Reshaping a minibinder against an SCP2 domain

The surface this binder covers is a mostly helical patch where leucine, methionine, tyrosine and isoleucine side chains lie among charged residues, many of them basic. It belongs to an SCP2 domain-containing protein from unclassified Chloroflexota. All structures and binding effects described here are predicted by computation, not measured in a laboratory.

The target sequence, which may be one domain of the protein: MENFMVDITVEKLIYVLPKVFIPENAKNTRANIQIIATGTEGGEWGIRIIDHTCSVEEGQIENPDFSLIATTDDILKIFLGELDPLRAYMKGKIQFKGRIKHALEITELFSTNKSQIEAMISIED

The starting minibinder, 89 residues long: MSERVKKALDQFPGWKKLSEREKKVIENRLEPIEDQFDEYISFFKAVADGDGEISSEHAEELDHIEKNDPKLFDSMEDFLKALLKALRR

Co-folded model of the target and the binder:
Amino acid sequence: MENFMVDITVEKLIYVLPKVFIPENAKNTRANIQIIATGTEGGEWGIRIIDHTCSVEEGQIENPDFSLIATTDDILKIFLGELDPLRAYMKGKIQFKGRIKHALEITELFSTNKSQIEAMISIED
Amino acid sequence: MSERVKKALDQFPGWKKLSEREKKVIENRLEPIEDQFDEYISFFKAVADGDGEISSEHAEELDHIEKNDPKLFDSMEDFLKALLKALRR
């Protein structure tokens, strides 16, 4: 995949998710989400949504409500709004585990505005 | 919509708890894909149950449908989205 103007890694993206979280869309939402990125610069991260807040952590979390398993490139595309997770899942490109309805909630809970995400990553550097 | 399809929907988790309006929304999304429903019913039911596995055969078939009949693929996706949203209860 071609590089973007800003070098975005899955790790950088995951750690800015709390900055692009949309708390208005998380009313009464409690979700423990596991991200499993395979391939180059892959890894495992947890996203916790509790009481209109969002936090992230490295590694495996216990008893996730939902897990998204994909290559690093596909995870980047999902959170940048360039790949629809449900369509990718239907074609076997990515894997879900647990309550698949949470795939719809992930796309509603975080801004996919690429310029905003890139700006937040540049600030965190 | 055939009686076979209606009976199969009764087996989906949470289907019987839906209002008639909610059922109608899903049934309307099903009409454009009714010919494919029987072939993919195990997949749709597995998704409704929260099972995240799609068979390699179904995934290959859906990839082919997207490339050769994108309107059908879009209709199948629309049905799946409607199902997931309604059965979140």

Each candidate makes substitutions in the binder and is compared with the parent, the best design up to that point.

What does L62F do in helix 4? It comes out ahead in the prediction and becomes the parent. Both side chains rest against target M90, and an aromatic ring may fit the methionine better. Elsewhere, binder L84 gains contact with target I100, while binder R88 loses its backbone hydrogen bond to target K101 and its contacts with E105.

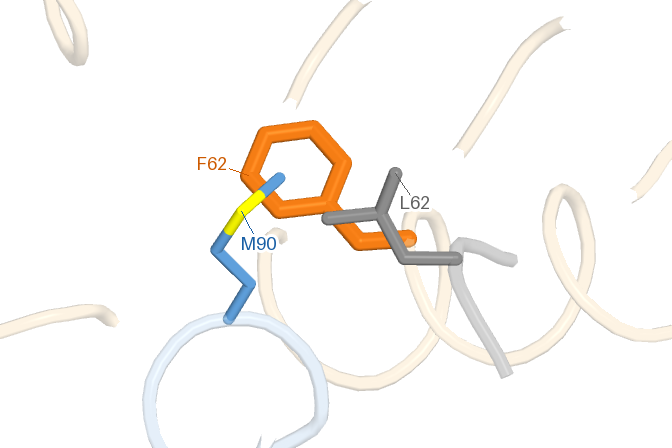
L62F beside target M90, with the old side chain in gray, the new one in orange and the target in blue. These views use one predicted model apiece and draw its polar contacts as dashes; the text counts only contacts that most of the models share.

How does F62M/R88Q fare, changing helix 4 and the binder's tail? The predicted loss is large. In the parent, F62 meets target M90 and R88 forms a salt bridge with target E108. The candidate cannot be placed reliably on the target, and neither substitution can be singled out as the cause.

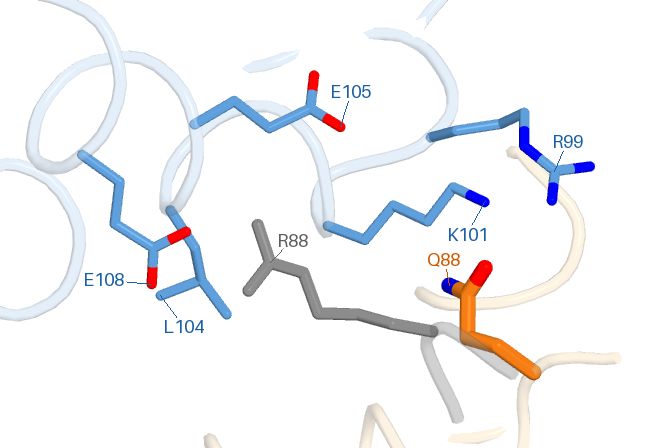
R88Q, overlaid on the parent's pose, near target K101, E105 and E108.

What about M76F/K85R, both in helix 5? The prediction is about level, so the parent stays. Position 76 only grazes target M90 with either side chain. R85 keeps the lysine's contact with target L104 and adds a salt bridge to E108, with no evident benefit to the pair.

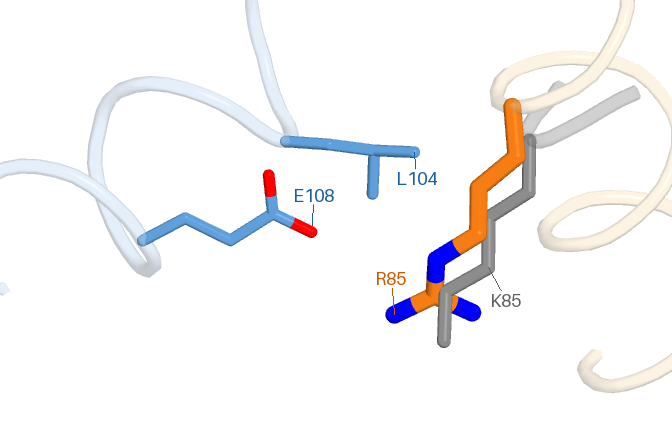
K85R with target L104 and E108.

What happens with L84K in helix 5? It falls far behind in the prediction. The leucine nestles against target L86, I100 and K101, whereas the lysine candidate has no dependable binding pose. A charge is probably costly among these greasy side chains, particularly beside a target lysine.

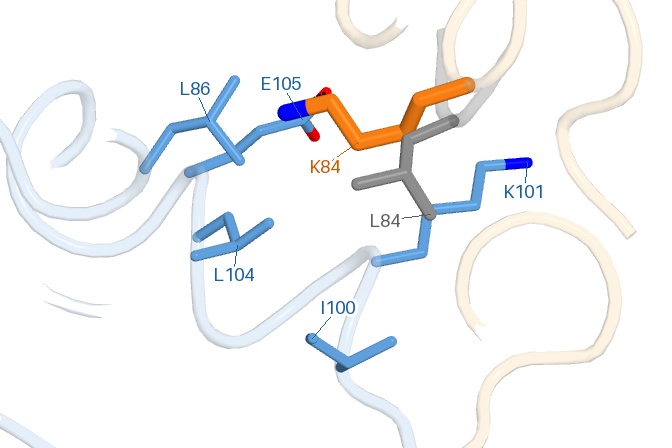
L84K among target L86, I100, K101 and L104.

Does adding a hydroxyl in helix 3, through F43Y, change anything? It brings a large predicted loss. Either ring touches target Y89, but binder V47 loses target I100 and binder L80 loses target L86. The hydroxyl may be hard to accommodate, disturbing hydrophobic packing beyond its own position.

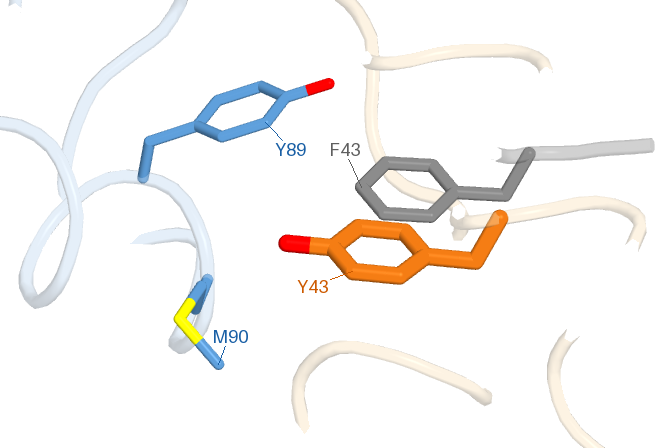
F43Y next to target Y89 and M90.

Where does I54Y, in the loop between helices 3 and 4, end up? It comes out behind in the prediction. Isoleucine lies against target Y89 and M90, while tyrosine meets G92 instead. Binder F43 and G50 gain contacts, but V47 and L84 both lose target I100, and binder E77 loses target M90. The bulky ring seems to shift the fit.

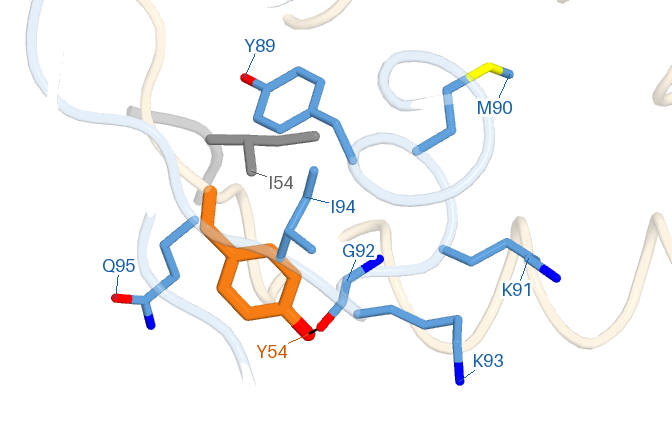
I54Y with target Y89, M90, G92 and their neighbors.

What follows from reversing a charge in helix 4 with E66K? A large predicted loss follows. The glutamate forms salt bridges with target R87 and K91, and with lysine no trustworthy pose emerges. Repulsion from those basic residues, in place of attraction, is a likely explanation.

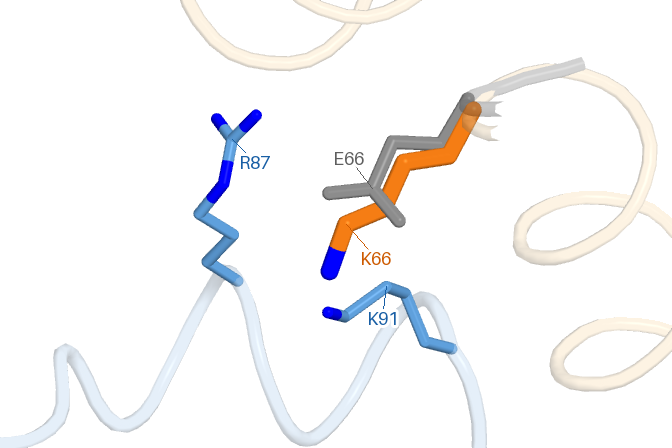
E66K, overlaid on the parent's pose, beside target R87 and K91.

How does G52S/R88A compare, altering the loop after helix 3 and the tail? It gives a predicted gain, and both substitutions carry forward. S52 keeps the glycine's backbone hydrogen bond to target Y89. It drops the one to G98, but bonds to the backbone of target F96 and tucks against F96, K97 and I100. Binder A88 gives up the salt bridge to target E108 and only brushes K101. The serine's contacts are a plausible source of the gain, though the two effects cannot be separated.

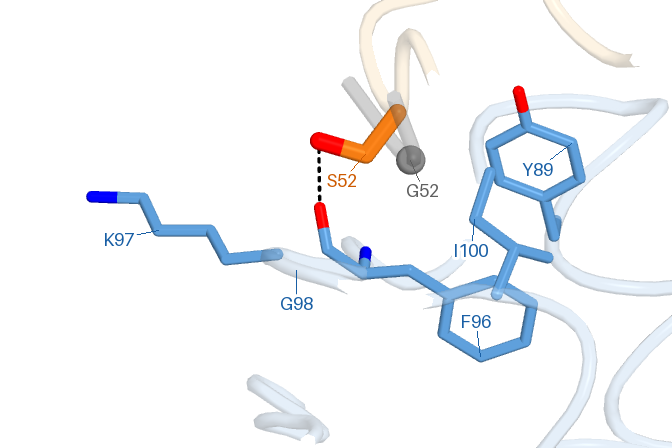
G52S among target Y89, F96, K97, G98 and I100.

What is the effect of E77Y in helix 5? This candidate comes out ahead in the prediction and takes over as parent. The glutamate forms a salt bridge with target R87 but sits near the like charge of target D84. Tyrosine hydrogen bonds to D84 and lies across D84, L86, R87 and M90. Relieved repulsion and broader packing probably outweigh the loss of that salt bridge, along with binder E66's bridge to R87 and S52's hydrogen bond to target F96.

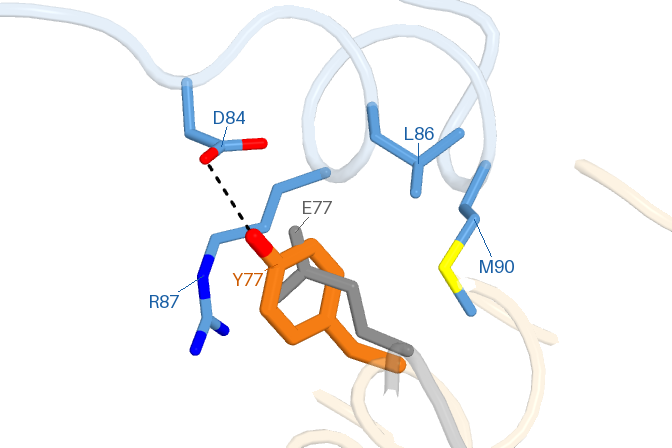
E77Y with target D84, L86, R87 and M90.

And an acidic residue in the loop, with I54D? The result is a predicted loss. Isoleucine's packing against target Y89 and M90 disappears, and aspartate finds no lasting partner. Binder D49 also loses its backbone hydrogen bond to target R99. Together with the tyrosine result, this suggests that the site suits a moderately sized hydrophobic side chain.

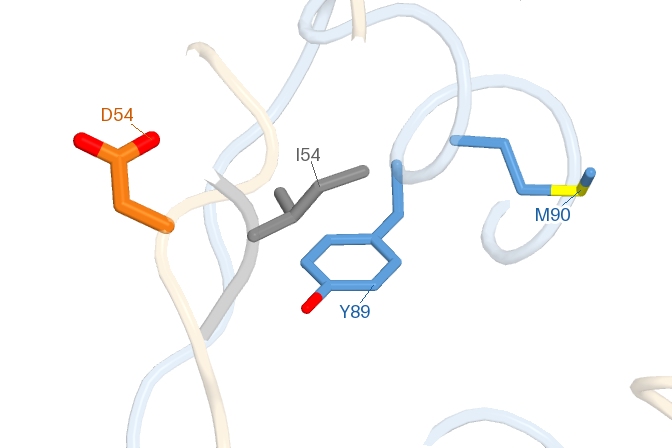
I54D beside target Y89 and M90.

How does L84K/R89G do, in helix 5 and at the binder's last residue? It lands far behind in the prediction. K84 still reaches target I100, K101 and L104 but no longer L86, and G89 lacks the arginine's backbone hydrogen bond to target R99. Since L84K alone gives a large predicted loss in an earlier parent, it is the likelier cause.

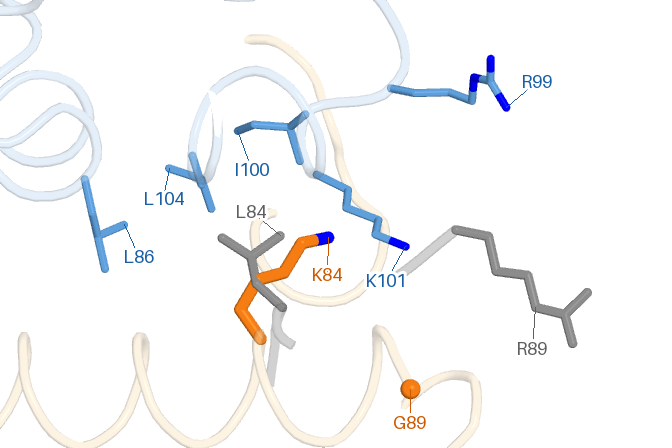
L84K/R89G with target L86, R99, I100, K101 and L104.

Does D63A in helix 4 make a difference? The prediction hardly moves, and the parent is kept. Alanine touches target K91 as aspartate does, suggesting that the negative charge here contributes little despite the neighboring lysine.

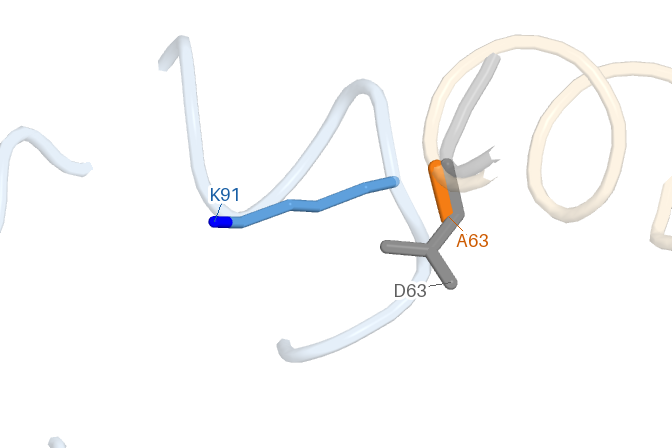
D63A next to target K91.

What comes of F43V/Y77K, in helices 3 and 5? The pair produces a large predicted loss. The smaller V43 loses the phenylalanine's contact with target Y89. K77 keeps the tyrosine's packing partners and forms a salt bridge with target D84, but puts a positive charge near target R87. Either substitution could be responsible. At position 77, both glutamate and lysine face a like charge, which neutral tyrosine avoids.

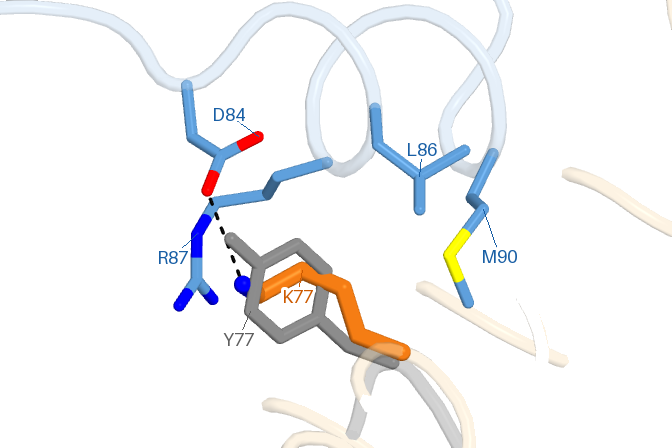
Y77K with target D84, L86, R87 and M90.

How does the loop after helix 3 respond to S52Y? The candidate comes out far behind in the prediction. The backbone hydrogen bond to target Y89 survives, but serine's packing against F96, K97 and I100 is gone, as is its bond to the G98 backbone. Binder D49 also loses its bond to target R99. There is probably too little room for a ring.

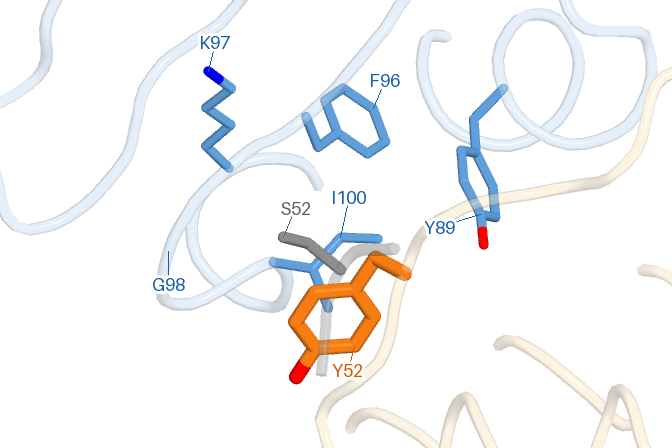
S52Y among target Y89, F96, K97, G98 and I100.

What if D63A/K81Q removes a charge from each of helices 4 and 5? It is roughly a tie in the prediction, and neither substitution is kept. A63 again touches target K91. Binder K81 rests on target L86 and L104, while glutamine only skims L86, so that packing appears dispensable, though a regained hydrogen bond from binder S52 to target F96 may offset its loss.

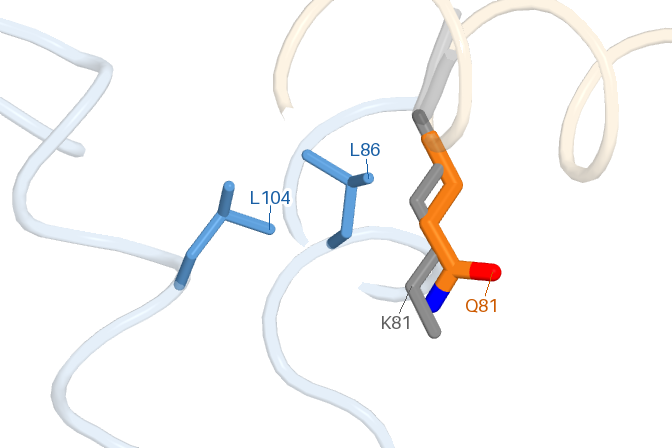
K81Q near target L86 and L104.

Where does A59D in helix 4 leave the design? It ends up behind in the prediction. Alanine lightly touches target M90, K91 and G92, and aspartate presses on K91 and G92 without forming a salt bridge. Binder F43 loses target Y89, and binder D49 and G50 lose their backbone hydrogen bonds to target R99 and I100. The larger, charged side chain may nudge the binder out of position.

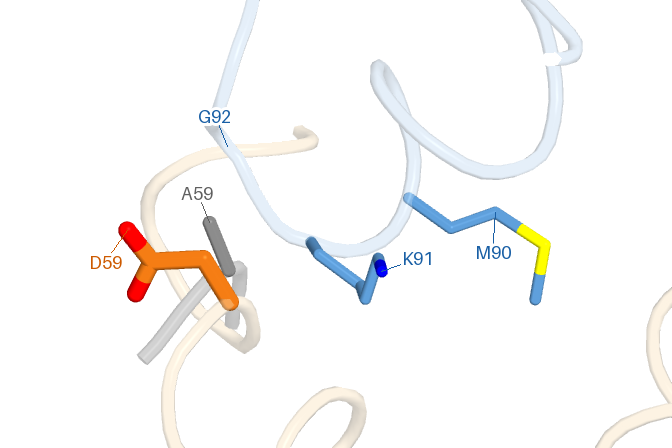
A59D beside target M90, K91 and G92.

What does K85R in helix 5 do on its own? It leaves the prediction essentially unchanged and is not adopted. Arginine trades the lysine's contact with target L104 for a salt bridge to target E108, apparently an even exchange.

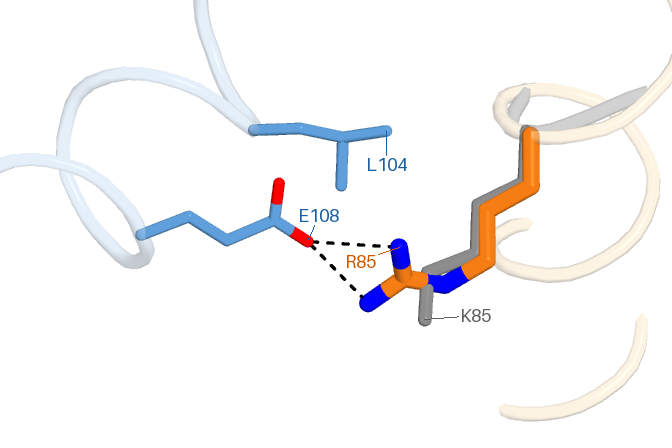
K85R near target L104 and E108.

The best design overall carries G52S/L62F/E77Y/R88A. It comes out far ahead of the start in the prediction, with a confidently modelled interface.

Its sequence: MSERVKKALDQFPGWKKLSEREKKVIENRLEPIEDQFDEYISFFKAVADGDSEISSEHAEEFDHIEKNDPKLFDSMYDFLKALLKALAR

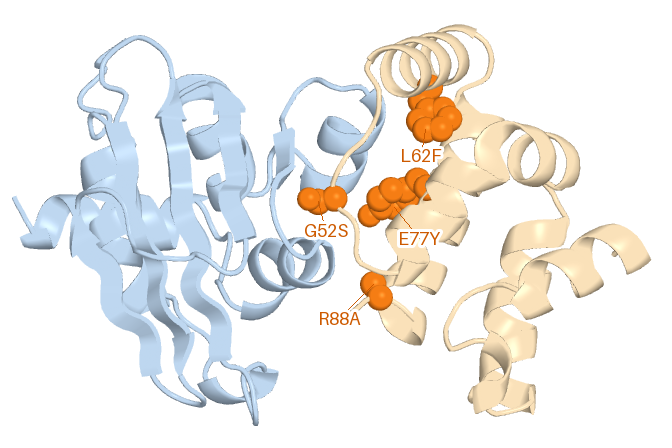
The final complex, with the target in pale blue, the binder in pale orange and the side chains that differ from the start as orange spheres.

The predictions favor a binder that covers the target's L86, Y89, M90 and I100 with well-fitted hydrophobic side chains. On the binder, that means phenylalanine at 43 and 62, isoleucine at 54 and leucine at 84, supported by V47, F73 and L80. Position 77 does best with tyrosine, which can pack and hydrogen bond beside the target's oppositely charged D84 and R87. Position 66 favors glutamate facing target K91, and position 52 a small residue such as serine that can reach the target's backbone.

Binder positions 63, 76, 81 and 85 appear tolerant of the substitutions tried, and a salt bridge to target E108 brings no clear predicted gain. The changes the predictions disfavor are a positive charge at 66 or 84, aspartate at 54 or 59, and tyrosine at 43, 52 or 54.